The target was a bacterial DUF721 domain-containing protein, or possibly a single domain of it.

Target sequence: MEPIAEIIRRVLSRKGLEKGIKEAEVLGKWPQIAGTVLANHAEAVAIEKGILFLRVMDSAWRNELSLLSEELIKKINDDFGEKRVNRIHLI

Its site was mostly helical. Target I4, I7, I8, V11, L17, I21 and A24 formed a nonpolar surface, bordered by the basic side chains of R9, R10, R14 and K15. The binder was a helical minibinder of 92 residues.

Starting design: SEAANLLIALLILASKMPDIDEAIKFLKDVLDDIEEEVFEENPDDGEELEESFKVFEKAMKEALKKVEGLSDEIKKFVRRWLRNFRKKVKHR

Folding the sequences together gives this model.
């Protein structure tokens, strides 16, 4: 583990920010995890109680994302090595 | 890097705050505590303190670049804070 990352994480934990940071990490890594094509058509806007809220730009991509939800959840959680998202909600 | 991802998340949390002054106070509080911990983990001058700072500086610069819609006020504050941190590292 990166020593500076340990310091940052320890400070955040001590200040009670762990849950908020874990949620924000999902939002921040969405373009990297989803890839540029998908990220251009779907914006990760919030996460609450394990539900990732995606704003989708057009109906064709909304249908495509609906079919891929389980694969996206797995991809996100695999990237973090733990369960961060249990459901995707399309806005 | 893991440090950059954590700092991106921190900046996202700050950006969600409705009041810019509250966002800056929040960031200052967290960043000052990180600075204090870096000095506590590296109590002597030298290579380890400077190396820790360089890794942090690189991670923060990456985070500032990657967070979309980050206000200019937050960017200016973080850059000024980072310069002050660098000065403290150099003077120690």

All structures and effects described here came from computational prediction, and none was measured. In the starting model, binder helix 1 lay across target A5, I8, I21 and A24. Helix 2 packed against target I7, I8, V11 and L17 and presented acidic residues to R10, R14 and K15, while helix 3 reached target I4 and I8. Each variant was made from the best design so far and compared with it.

The predicted affinity of A9W declined from that of the starting design. Binder A9 had fitted against target I21, A24 and E25, whereas the tryptophan lay against L17 and G20. Binder I12 also lost target A24, and binder L13 lost G20 and I21, although L6 gained I21. The large ring probably could not fit where a methyl group had sat, and so disturbed the packing of helix 1.

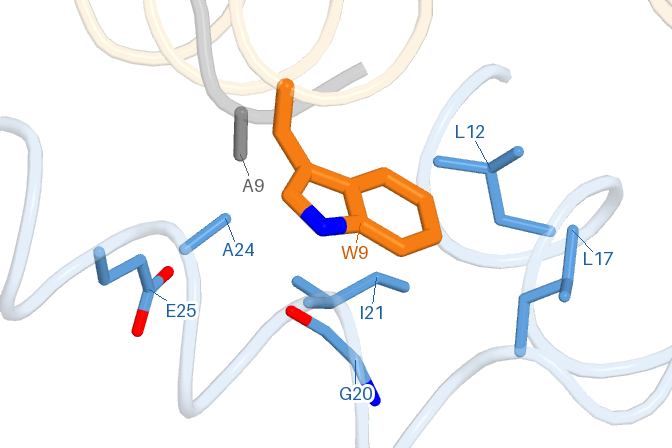
A9W near target L17, G20, I21, A24 and E25, with the old side chain in gray, the new one in orange and target residues in blue. Only one of the repeated predictions is pictured each time, with dashes for its possible hydrogen bonds; some don't hold up in repeat predictions, and the text doesn't count them.

D33M was predicted to make little difference on this target. Binder D33 had formed a salt bridge with target K15, and the methionine instead packed against V11 and K15. Binder E37 gained target V11, while V30 lost K15. Nonpolar packing may have made up for the lost charge pair, but the mutation was not kept.

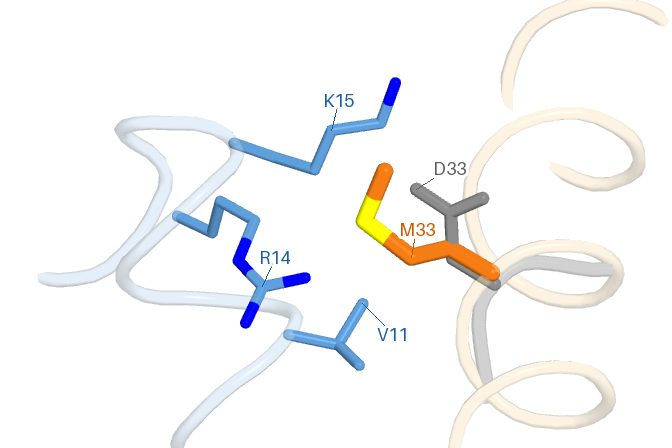
D33M beside target V11, R14 and K15.

V55S yielded a binder predicted to be equivalent to the starting design. The serine in helix 3 still touched target I4, as the valine had, and small contacts appeared elsewhere, including a backbone hydrogen bond between binder E2 and target E2. Position 55 apparently did not need a branched nonpolar side chain.

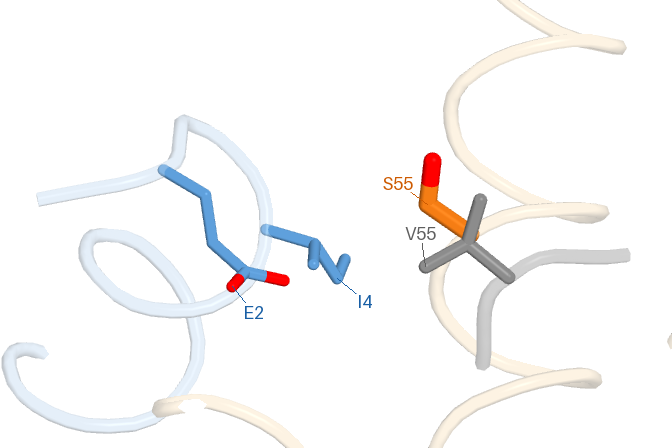
V55S with target E2 and I4.

Against the target, I12N made for a worse binder in the prediction. Binder I12 had packed against target A24, but the asparagine only grazed A24 and G28. A polar amide was probably a poor substitute beside these small residues, whose side chains offered it no hydrogen-bonding partner.

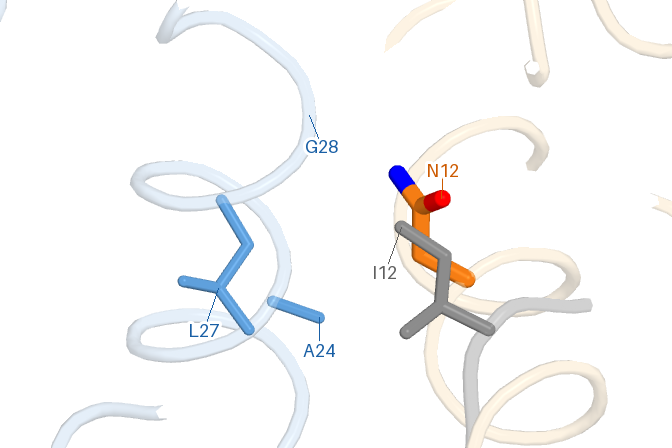
I12N facing target A24, L27 and G28.

With I12S+F26L, predicted binding fell below that of the starting design. The serine kept no stable contact with the target, while the leucine packed against target L17 as the phenylalanine had. Binder L13 lost target A24 and V38 lost I7, although D33 gained a salt bridge with R14. The result agreed with I12N in suggesting that position 12 needed nonpolar bulk, but a cost from F26L could not be excluded.

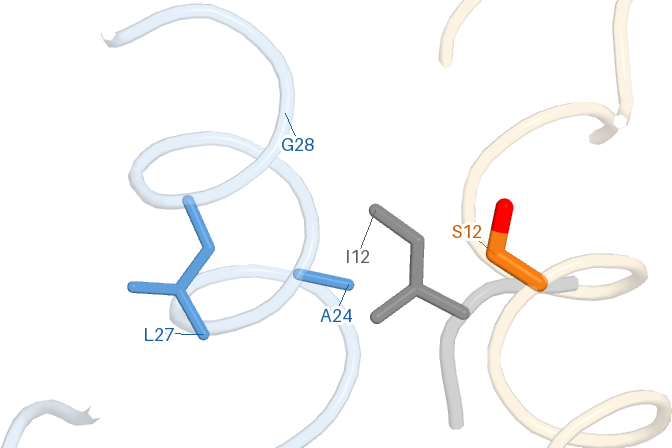
I12S facing target A24, L27 and G28.

Checked in silico, S1Y+F26H looked like a downgrade. Binder residue 1 only brushed target E2, whether serine or tyrosine, and the histidine at position 26 still lay against target L17. A more polar ring may have suited that leucine less well, but the contacts hardly changed and neither mutation was tested alone. The starting design remained the best design so far.

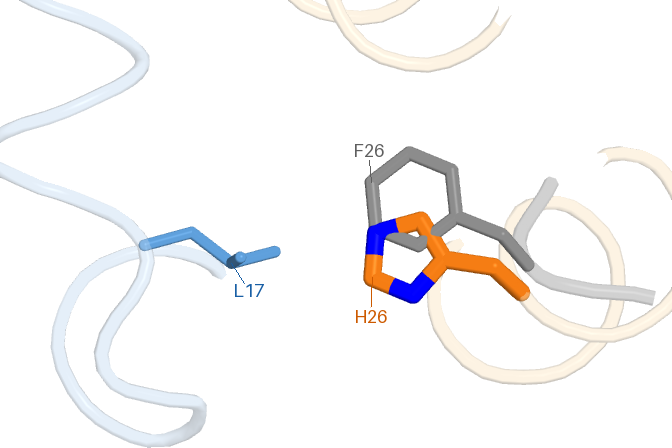
F26H against target L17.

For L6Q+L13I, the predicted affinity was an improvement over the starting design. Binder L6 had packed against target A5, I8 and R9. The glutamine gave up R9 but kept A5 and I8, and added a hydrogen bond to the backbone of A5. At position 13, the isoleucine retained target I21 and A24 while losing G20. Binder L10 also came into contact with target I21, and I12 lost A24. Glutamine can pack with its methylene groups while bonding through its amide, which may have suited this spot, though the gain could not be assigned to either mutation. Both were carried forward in the new best design so far.

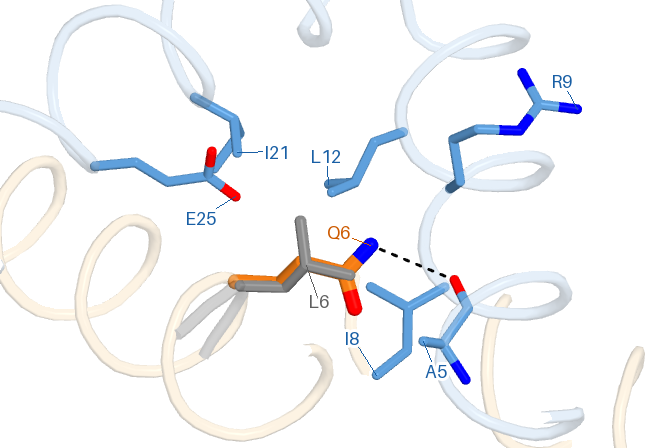
L6Q among target A5, I8, R9, L12, I21 and E25.

A3L+E41D was a probable wash in the prediction. Binder A3 had packed against target A5 and made a backbone hydrogen bond with target E2, whereas the leucine packed against target I8. The aspartate at position 41 kept the glutamate's contact with target I7 and its salt bridge with R10, but lay near the like charge of target E2. Binder E2 and Q6 both lost target A5, including the Q6 hydrogen bond, while I12 regained A24 and V38 reached I4. These gains and losses may have canceled, and the pair was not kept.

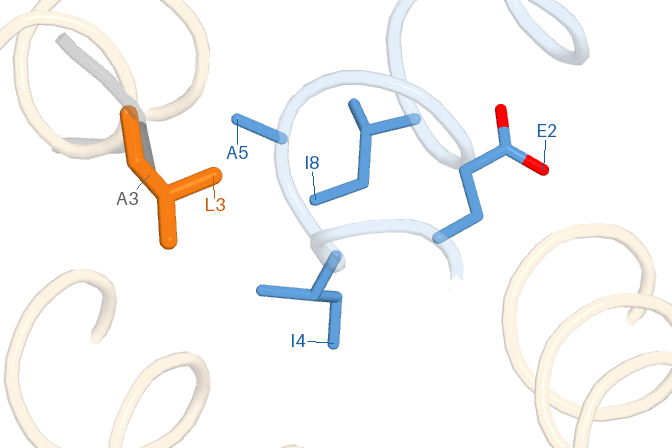
A3L near target E2, I4, A5 and I8.

E41D, applied alone, yielded a binder computed to match the best design so far. The shorter acid preserved both the packing against target I7 and the salt bridge with R10, and binder E37 added packing against R10. Either side-chain length evidently reached the arginine. The result also suggested that A3L had had little net effect in the preceding pair.

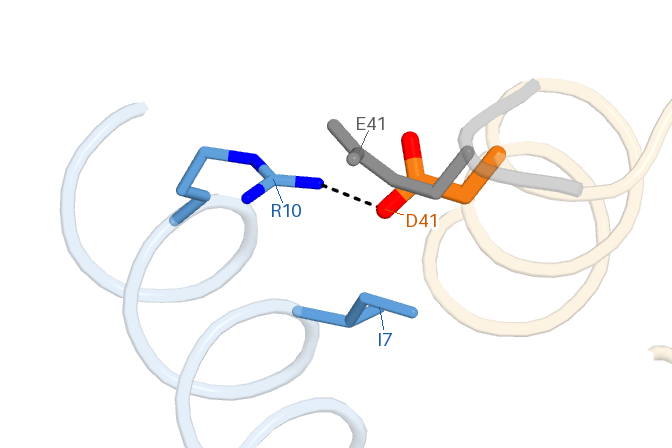
E41D beside target I7 and R10.

E37D made for an essentially unchanged binder in the prediction. Binder E37 had packed against target I7 and V11 and formed salt bridges with R10 and R14. The aspartate kept only the bridge to R14. The contacts did not explain why this loss cost so little, although binder E41 still paired with R10.

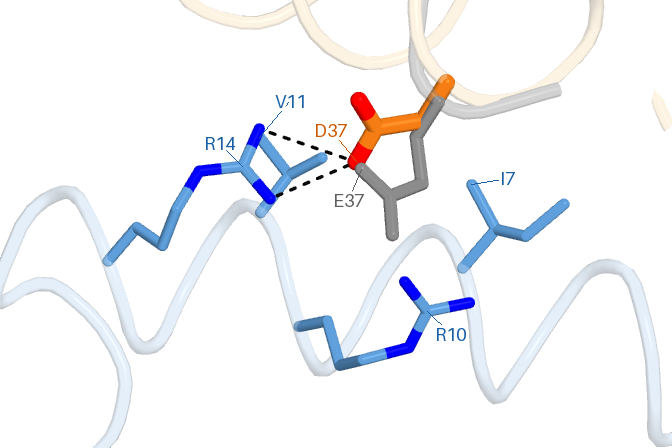
E37D with target I7, R10, V11 and R14.

With L7R+L10P, the binder was predicted to rank far below the best design so far. Binder L7 had packed against target I8, and binder L10 against target I21. The variant could not be placed on the target with confidence, so its new contacts were unknown. Arginine would bring a charge to a nonpolar patch and proline would tend to break helix 1, and either or both could have been responsible.

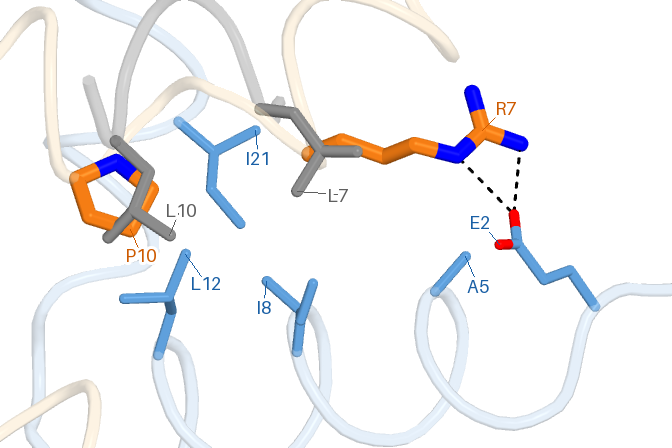
L7R+L10P with target A5, I8, L12 and I21.

In silico, I8T looked like an upgrade. Binder residue 8 lay at the fringe of the interface, making only a glancing contact with target G28 as either isoleucine or threonine. The contacts therefore did not explain the gain. A smaller, more polar side chain may simply have suited a position with so little to pack against. I8T joined L6Q+L13I in the best design so far.

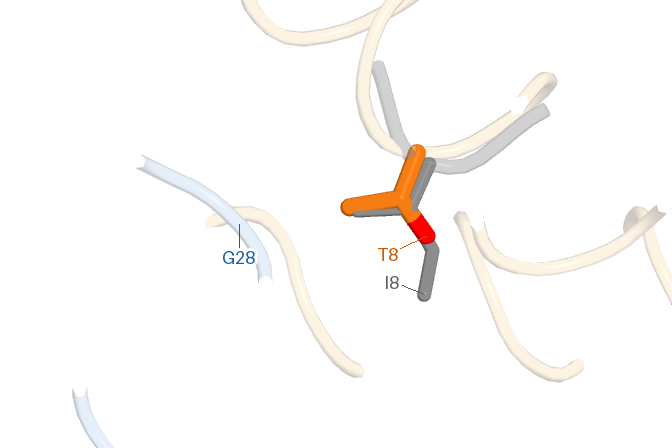
I8T near target G28.

The predicted affinity of E37D+E41D showed no real departure from this new reference. Binder D37 kept the salt bridges with target R10 and R14 and the packing against V11, but lost I7. Binder D41 retained target I7 and R10. Both acids could thus be shortened together, probably because the long, flexible arginines remained within reach.

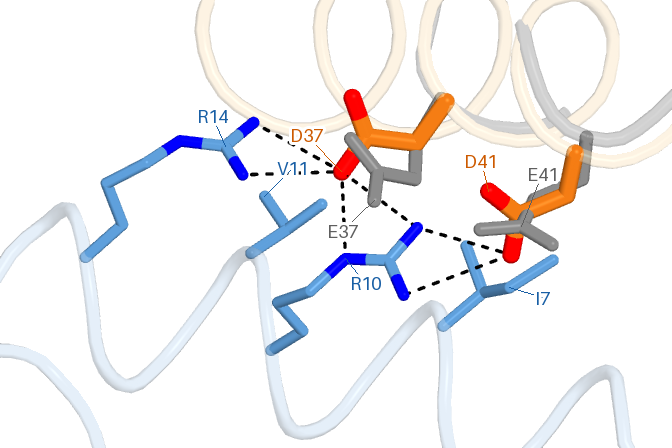
E37D+E41D along target I7, R10, V11 and R14.

E41D alone, now in the design carrying I8T, was predicted to be about neutral. As before, the aspartate packed against target I7 and paired with R10, just as the glutamate did. Binder E41 was retained.

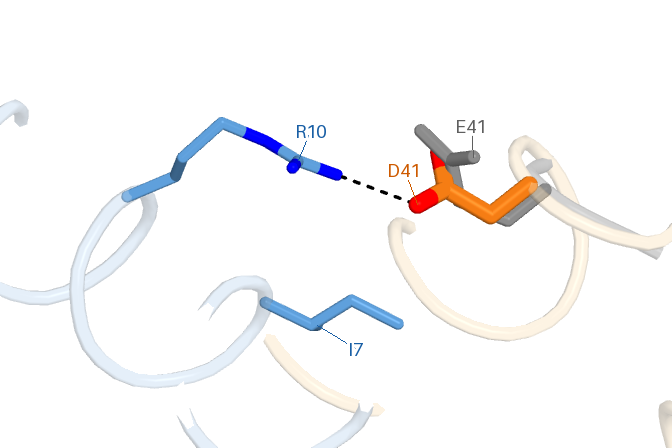
E41D with target I7 and R10.

E2L+L10G yielded a far looser predicted binder. Binder E2 had packed against target A5, and the leucine touched both M1 and A5. The glycine at position 10 made no stable contact where the leucine had packed against target I21. Binder K16 also lost a hydrogen bond that the best design so far made to the backbone of target V45. Removal of the position 10 side chain was a plausible cause, but this pair alone could not establish it.

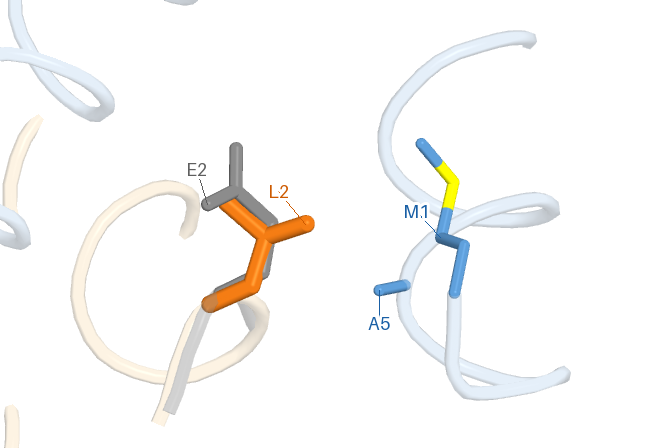
E2L near target M1 and A5, with the old binder laid onto the new pose.

L10G by itself made for a worse binder in the model. The glycine scarcely reached target I21, so the mutation probably cost nonpolar packing and may also have made helix 1 less stable. The decline was smaller than for E2L+L10G, suggesting that E2L had added to the damage, at least in that combination.

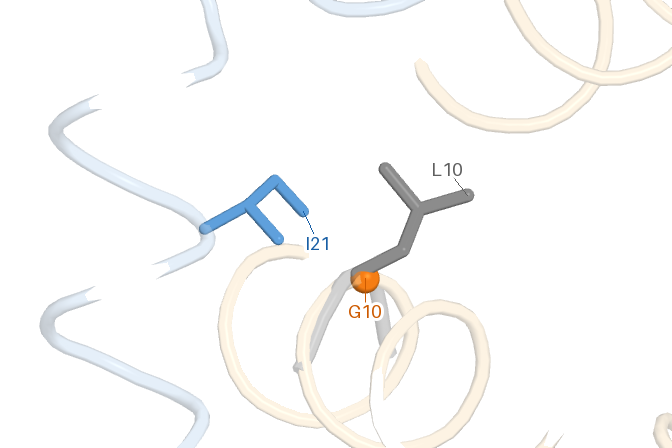
L10G opposite target I21.

With E37D in the design carrying I8T, the binder was predicted to rank alongside the best design so far. The aspartate kept target V11 and the salt bridge with R14 but lost I7 and R10, while binder I12 gained A24 and D33 packed against K15. The R14 bridge had persisted in every E37D variant, which may explain why the shorter acid was tolerated. The mutation was not kept.

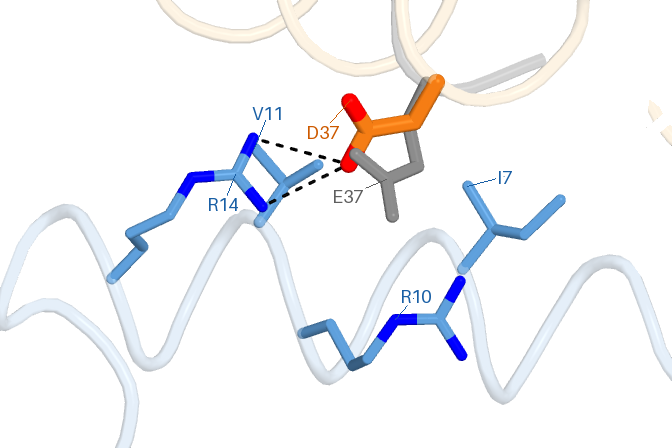
E37D beside target I7, R10, V11 and R14.

The best design overall carried L6Q+I8T+L13I. It was predicted to bind far better than the starting design, and its interface was modeled with confidence. In that model, helix 1 also reached target K29 through binder N5, L27 through I12 and the backbone of V45 through K16.

Final design: SEAANQLTALLIIASKMPDIDEAIKFLKDVLDDIEEEVFEENPDDGEELEESFKVFEKAMKEALKKVEGLSDEIKKFVRRWLRNFRKKVKHR

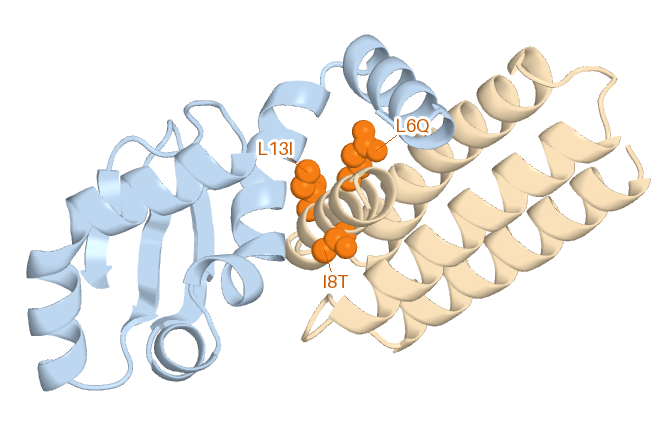
The final complex, with the target in pale blue, the binder in pale orange and side chains that differ from the start as orange spheres.

Overall, the predictions favored an intact helix 1 fitted closely to the target's nonpolar surface. This meant a small residue at binder position 9 against target I21 and A24, leucine at position 10 against I21, and nonpolar bulk at position 12 near A24 and L27. Glutamine at 6 and isoleucine at 13 were favored as a pair, and threonine was preferred to isoleucine at the peripheral position 8. Binder L7, I34 and F56 covered target I8, and F26 covered L17, although none was tested alone. Along helix 2, either glutamate or aspartate served at positions 37 and 41 opposite target R10 and R14, while position 33 tolerated methionine and position 55 in helix 3 tolerated serine. The predictions argued against a bulky ring at position 9, a small polar residue at 12, glycine at 10, and the combination of arginine at 7 with proline at 10. They also disfavored both variants that replaced F26, though each carried a second mutation.